Client: The target is a bacterial ATP-binding protein: MPEIKSTAKIEHLQRLIEFVAGHAEKAGFNVKRINEIELAAEEALVNIFKYAYPGIDGDVVLDCRSENEVGFILEISDNGAPFNILEVPDPDVTAAISDREIGGLGVFFIKKMADEARYRRKGNYNILTLIFRKE

The starting binder is a nanobody: QVQLVESGGGLVQAGGSLRLSCAASGFTLSRAIAHWYRQAPGKEREWVAAIFGVSGEIHYADSVKGRFTISRDNAKNTVYLQMNSLKPEDTAVYYCNVILSLGGRPLEPYWGQGTQVTVSA

Computed backbone of the complex, before any changes:
């Protein structure tokens, strides 16, 4: 199973996204879908770097695979504090628009772009699973 | 404006109990992931316990499992940490941390100022 391990730091984000995009391309996903996978992965990783490791060093592991009938499967694992990005409520659409920036919709994009999203805590690890179908 | 105020710390003998409180204002705790952290002198900050906002799912660090209980009172907008069977190794400043998205802004970690727990032998 293809995987990449990195320290959980923003400076490694591009390399991690390129790993994911490369595997989605090898699996035959089109450019539009690859861009959606990249956006969801970026938002997930940024949130993990900030909130599973608040002021604390740590690692992240990304596993990618493609399975017929399922799609592209991205698993992101960390050994940080329990953090489930899916536990954040959807944005309050009646709130003041001035506070809605590109980053503020990131959790919404994960739920919108991924066909399935799951979280589990296994021992000391957070495991986020994102599944993307070709269309 | 989000504010977190911890209280309930103090000096206690080994084997004793304390209950920490984290009172929140400016948001509803039931919409946030809440954590307790602790930091002993000269050591890195250590995660202790978590309660999720939507599901209410609870997690503990192995070092406190069976002795500490995290809970939330939504009516009082407060998270608690009941600490039983305290050991000298539990001596630390305890911090409340919450994670939430406010009005579509990026997720933000919010910290209290901490409360000192000292456990004497």
């Amino acid at each position: 199973m293809p995987e990449i391990k990195s320290t959980a730091k923003i400076e490694h984000l591009q390399r991690l996204i390129e790993f994911v995009a490369g595997h989605a391309e090898k699996a035959g996903f089109n450019v539009k879908r690859i861009n959606e996978i990249e956006l969801a992965a970026e938002e997930a990783l940024v949130n993990i770097f900030k909130y599973a490791y608040p002021g604390i060093d740590g690692d992240v592991v990304l596993d990618c695979r493609s399975e017929n009938e399922v799609g592209f499967i991205l698993e992101i694992s960390d050994n940080g504090a329990p953090f489930n990005i899916l536990e954040v409520p959807d944005p309050d659409v009646t709130a003041a628009i001035s506070d809605r920036e590109i980053g503020g919709l990131g959790v919404f994009f994960i739920k919108k772009m991924a066909d399935e999203a799951r979280y589990r805590r296994k021992g000391n690890y957070n495991i986020l699973t994102l599944i993307f179908r070709k269309e | 404006q989000v504010q977190l105020v911890e209280s309930g710390g103090g000096l206690v003998q080994a084997g004793g109990s304390l209950r920490l409180s984290c009172a929140a204002s400016g948001f509803t705790l039931s919409r946030a992931i809440a954590h307790w952290y602790r930091q002993a002198p000269g050591k890195e900050r250590e995660w202790v316990a978590a309660i999720f906002g939507v599901s209410g799912e609870i997690h503990y660090a192995d070092s406190v499992k069976g002795r500490f209980t995290i809970s939330r009172d939504n009516a009082k907008n407060t998270v608690y940490l009941q600490m039983n069977s305290l050991k000298p190794e539990d001596t630390a400043v305890y911090y409340c941390n919450v994670i939430l998205s406010l009005g579509g802004r990026p997720l933000e970690p919010y910290w209290g100022q901490g409360t000192q727990v000292t456990v004497s032998a």

Consultant: Every structure and outcome here reflects a computed prediction of the interface, not a laboratory measurement.

Client: The binder's S101, in CDR3, only grazes target V88. Should I prioritize S101N when choosing which binders to make?

Consultant: Yes, predicted binding rises. N101 hydrogen-bonds to target D90 and rests against P91, while binder R31 gains a bond to the D90 backbone. Fuller contact with this target loop probably helps. This design becomes the parent.

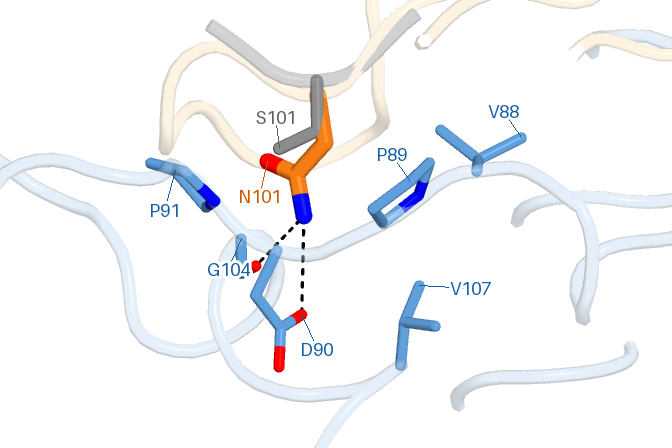
S101N beside target D90 and P91, with the old side chain gray, the new one orange and target residues blue. Each close-up shows one of several predicted models, with close polar atoms joined by dashes; only those that persist from model to model count as bonds in the text.

Client: In CDR2, A50 sits against target P82. Up, down or flat: how does A50Y affect binding?

Consultant: Sharply down, in the prediction. Y50 still touches P82, but binder F52 loses target P82 and N84. The large ring probably crowds its neighbours.

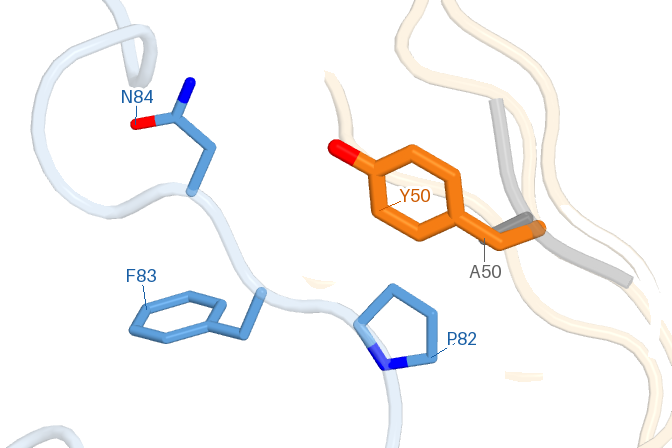
A50Y with target P82, F83 and N84.

Client: R105 in CDR3 forms salt bridges with target E42 and E43. Tell me whether R105S affects binding.

Consultant: It doesn't appear to in the model. Serine hydrogen-bonds to E43 instead, so the salt bridges seem dispensable. The parent keeps R105.

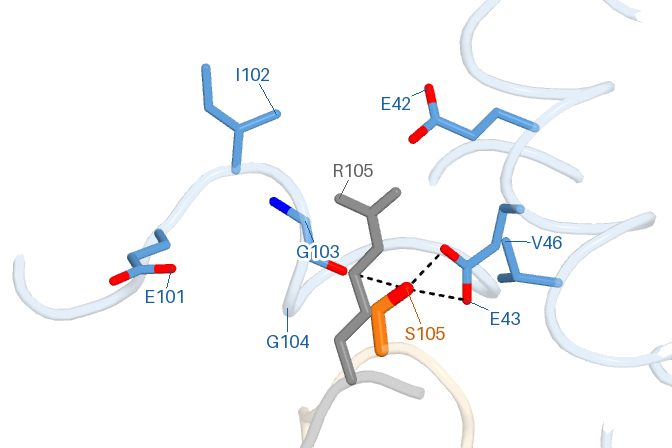
R105S with target E42, E43 and G103.

Client: V54 in CDR2 touches target E87 and P89, and its backbone bonds to E87. Would you expect V54N to help?

Consultant: No, it is expected to hinder engagement. The backbone bond survives, but both packing contacts go, suggesting that a polar amide is a poor substitute for a nonpolar side chain here.

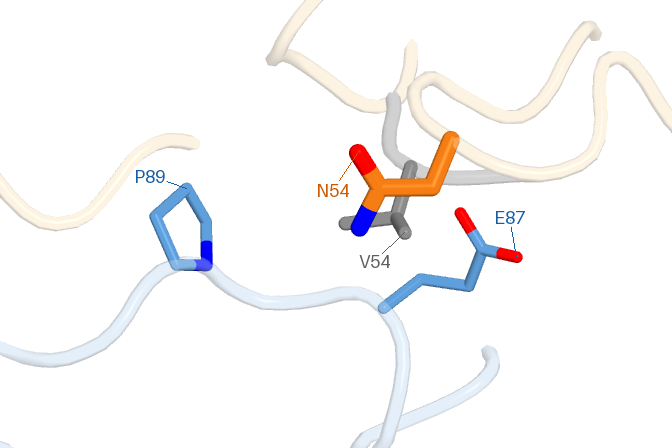
V54N with target E87 and P89.

Client: Binder N101 contacts target D90 and P91, while binder L107 lies against target N47, Y51, V88 and V107. Would N101I with L107I be a gain or a loss?

Consultant: Neither, as modelled. The binder shifts: I101 meets target E87 and P89, I107 only skims Y51, and binder G104 makes a backbone bond with target V107. New contacts may offset lost ones. The parent stays.

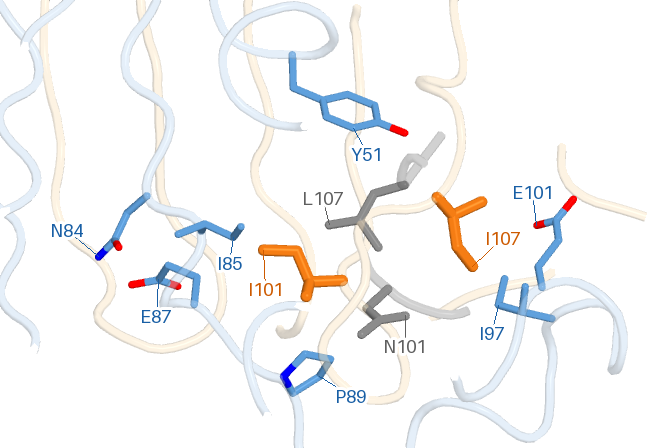
N101I and L107I with target Y51, E87 and P89.

Client: F52 in CDR2 nestles among target P82, F83, N84, E87 and Y119. Explain what F52Y does.

Consultant: It impairs predicted binding. Tyrosine adds a hydrogen bond to Y119 but loses contact with F83. Accommodating the hydroxyl may cost more in fit than the bond repays.

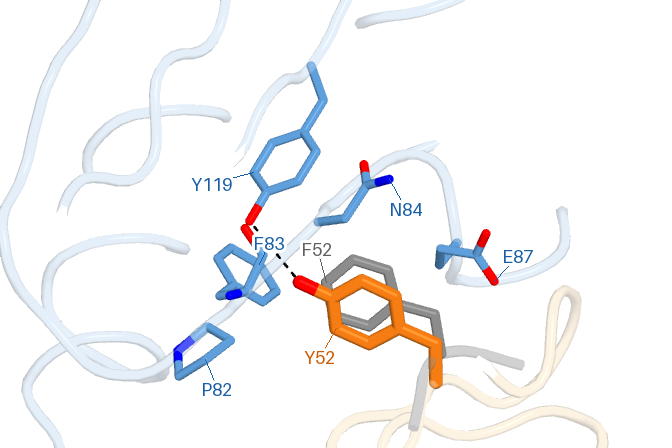
F52Y with target P82, F83, N84, E87 and Y119.

Client: G103 in CDR3 lightly brushes target P91 and G104. Should I prioritize G103L combined with F52Y?

Consultant: No, predicted binding falls steeply. Y52 bonds to target Y119 and the F83 backbone, and L103 reaches target A95, but binder V54 loses its packing and R31 its bond to target D90. Since F52Y alone costs less, the leucine probably adds to the damage.

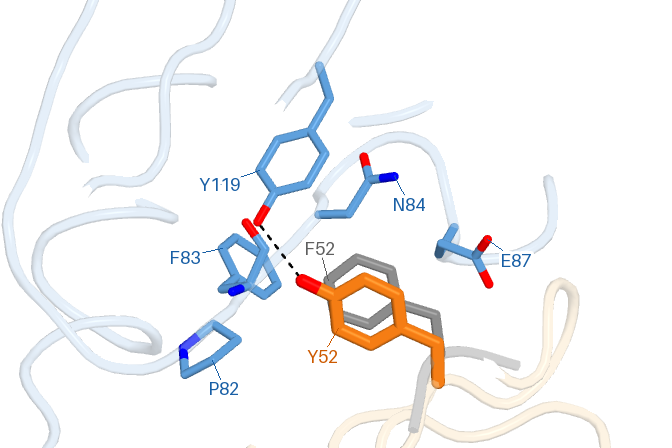
F52Y in the paired design, with target F83, E87 and Y119.

Client: F52G removes that ring from target P82 and its neighbours altogether. Up, down or flat?

Consultant: Down, by the prediction. G52 hardly reaches target E87, and binder V54 loses its hold on E87, although G53 gains a backbone bond there. The ring likely supplies packing and positions its own loop.

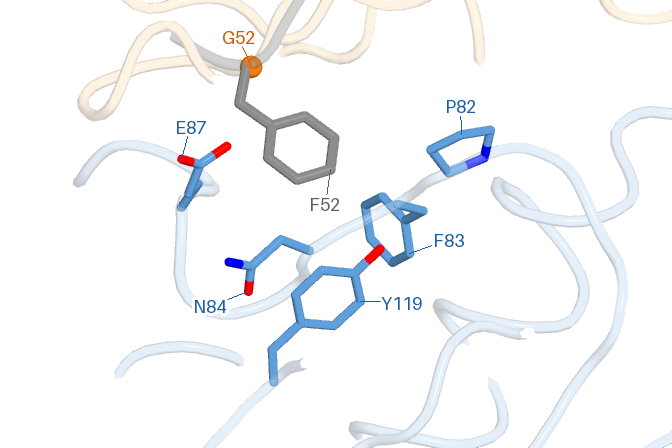
F52G with target P82, E87 and Y119.

Client: Besides its packing, binder L107 has a backbone bond to target Y51. Does L107G affect binding?

Consultant: Predicted binding is about the same. Glycine keeps that bond, the pose moves, and binder N101 and G104 pick up target P89. CDR3 seems able to compensate by rearranging. The parent keeps L107.

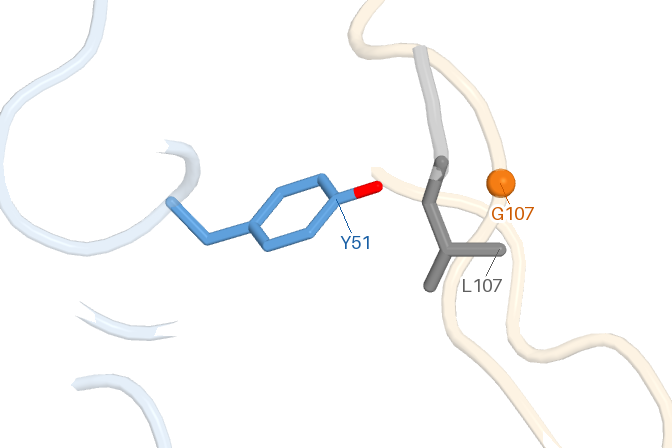
L107G beside target Y51, with the old binder overlaid on the new pose.

Client: I33 in CDR1 touches target F83, E87 and V88, and S55 in CDR2 bonds to E87 through both backbone and side chain. Would you expect I33P with S55D to help?

Consultant: No, I expect it to hinder engagement badly. P33 scarcely contacts E87, and D55 puts a negative charge beside it in place of the hydrogen bonds. Lost packing and repulsion are both plausible causes, but their shares can't be separated.

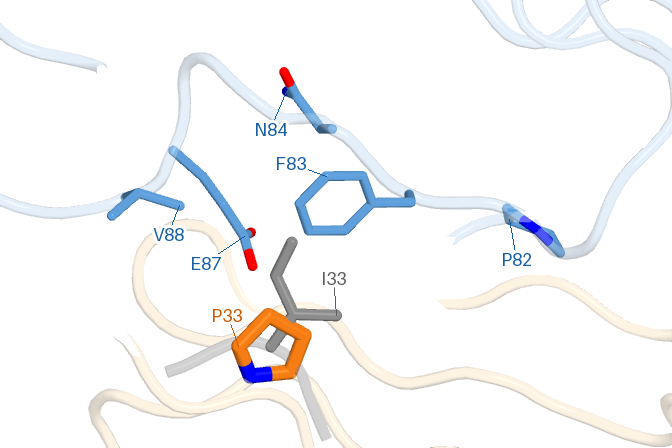
I33P with target F83, E87 and V88.

Client: Binder F52 and S55 both contact target E87. Would F52W with S55L be a gain or a loss?

Consultant: A large predicted loss. The model finds no reliable placement for the binder, so there are no contacts to interpret. A bulkier ring or the missing serine hydroxyl could be responsible.

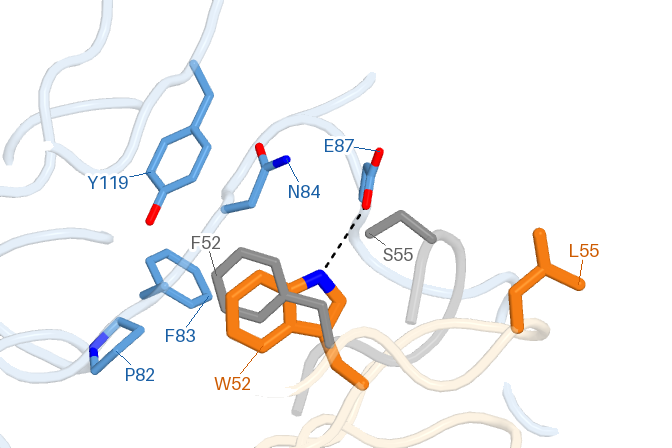
F52W and S55L with target P82, E87 and Y119.

Client: L102 in CDR3 has only a glancing contact with target P91. What does L102I do?

Consultant: It impairs computed binding. I102 makes no consistent contact, and binder R31, V54 and R105 lose links to target D90, P89 and E42, respectively. Branching nearer the backbone may reshape the loop, but the local contacts don't explain the result.

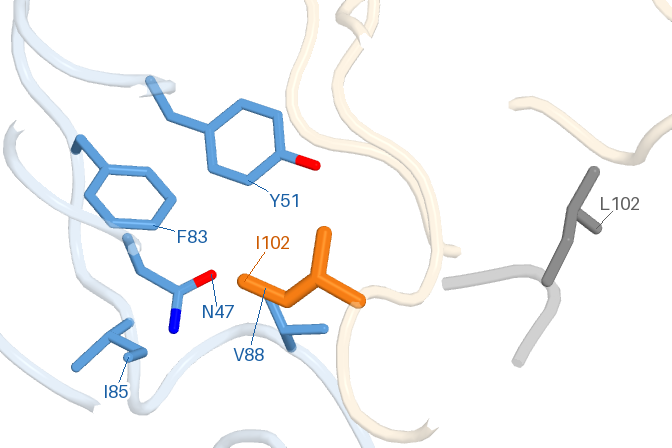
L102I with target Y51, F83 and V88, the old binder overlaid on the new pose.

Client: P109 in CDR3 leans on target K50 and Y51. Should I prioritize P109M?

Consultant: Yes, modelled binding rises. Methionine keeps Y51 and reaches target P54. Its flexible nonpolar chain may cover this patch better, outweighing the lost backbone bond from binder E108 to Y51. The parent now carries S101N and P109M.

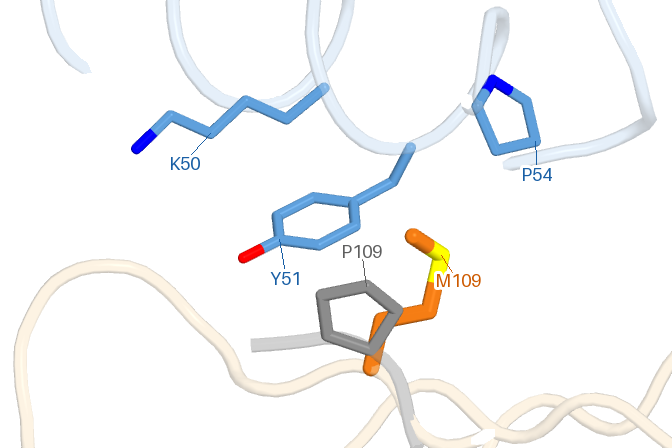
P109M with target K50, Y51 and P54.

Client: Binder I33 still rests on target F83, E87 and V88. Is I33E up, down or flat?

Consultant: Far down, in the prediction. E33 bonds to the backbone of target N84 but gives up all of that earlier packing. A carboxylate probably sits poorly between nonpolar residues and the acidic E87.

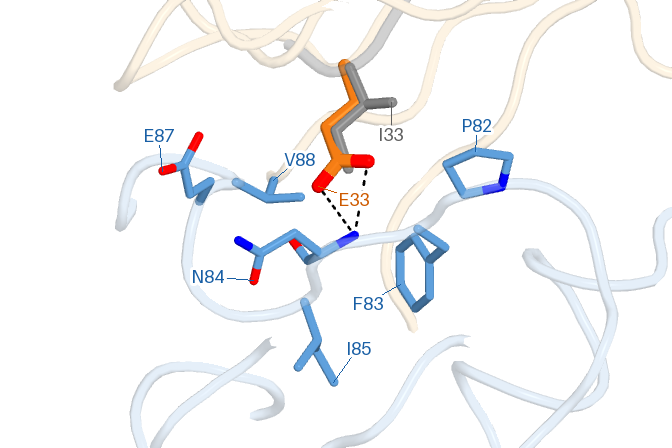
I33E with target F83, N84, E87 and V88.

Client: Binder V54 lies against target E87 and P89, and P106 in CDR3 against target K50. Tell me whether V54L with P106G affects binding.

Consultant: It seems to: predicted binding improves. L54 keeps valine's contacts, G106 has no stable partner, and binder N101 loses target P89 and its bond to D90. The contacts don't explain the gain, and neither replacement can be credited alone. Both join the parent.

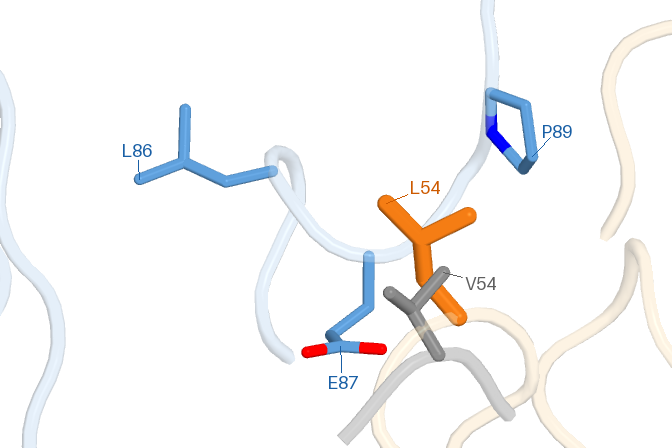
V54L with target L86, E87 and P89.

Client: Binder I33 covers target F83, E87 and V88, while G104 in CDR3 just brushes target E101 and G106. Would you expect I33Y with G104K to help?

Consultant: No, predicted engagement is much poorer. Y33 bonds to the target backbone at N84 and E87, and K104 reaches target D99 and E101, yet binder F52 loses N84 and E87. Tyrosine may be displacing that ring, though the lysine could also contribute.

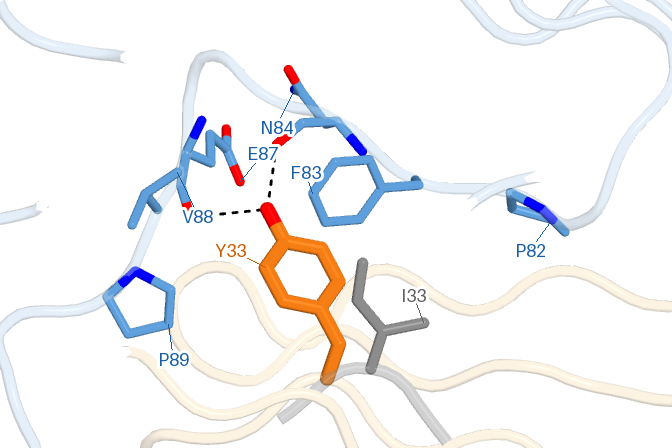
I33Y with target F83, N84, E87 and P89.

Client: Which design comes out best overall?

Consultant: The one carrying V54L, S101N, P106G and P109M, predicted to bind far better than the start: QVQLVESGGGLVQAGGSLRLSCAASGFTLSRAIAHWYRQAPGKEREWVAAIFGLSGEIHYADSVKGRFTISRDNAKNTVYLQMNSLKPEDTAVYYCNVILNLGGRGLEMYWGQGTQVTVSA

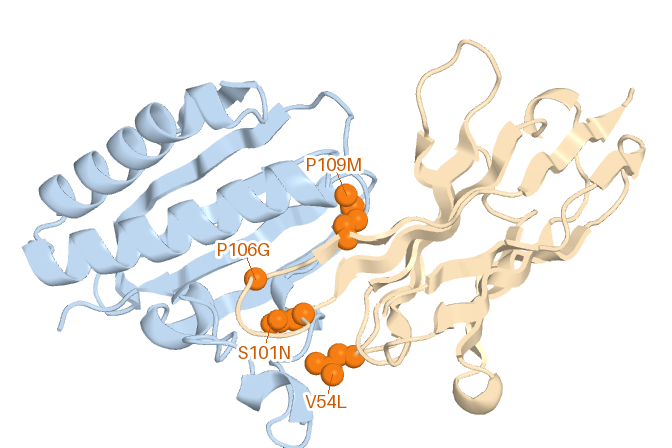
The final complex, with the target pale blue, the binder pale orange and side chains that differ from the start as orange spheres.

Client: What does this target want from a binder?

Consultant: The predictions favor a close fit along the target from P82 to P91. On the binder, that means a small residue at 50, phenylalanine at 52, isoleucine at 33, a nonpolar side chain such as leucine at 54, and serine at 55 to hydrogen-bond with target E87. Binder H35, W47 and H59 also surround target P82, though they are untested.

In CDR3, they favor asparagine over serine at 101, beside target P91, and methionine at 109, across target Y51 and P54. Binder positions 105 and 107 are more forgiving, and glycine at 106 is favored in combination with L54.

They disfavor acidic residues at binder 33 and probably 55, bulk at 50, a polar amide at 54, and the replacements tried at 52 and 102. Above all, avoid trading the packing around target F83 and E87 for an extra hydrogen bond.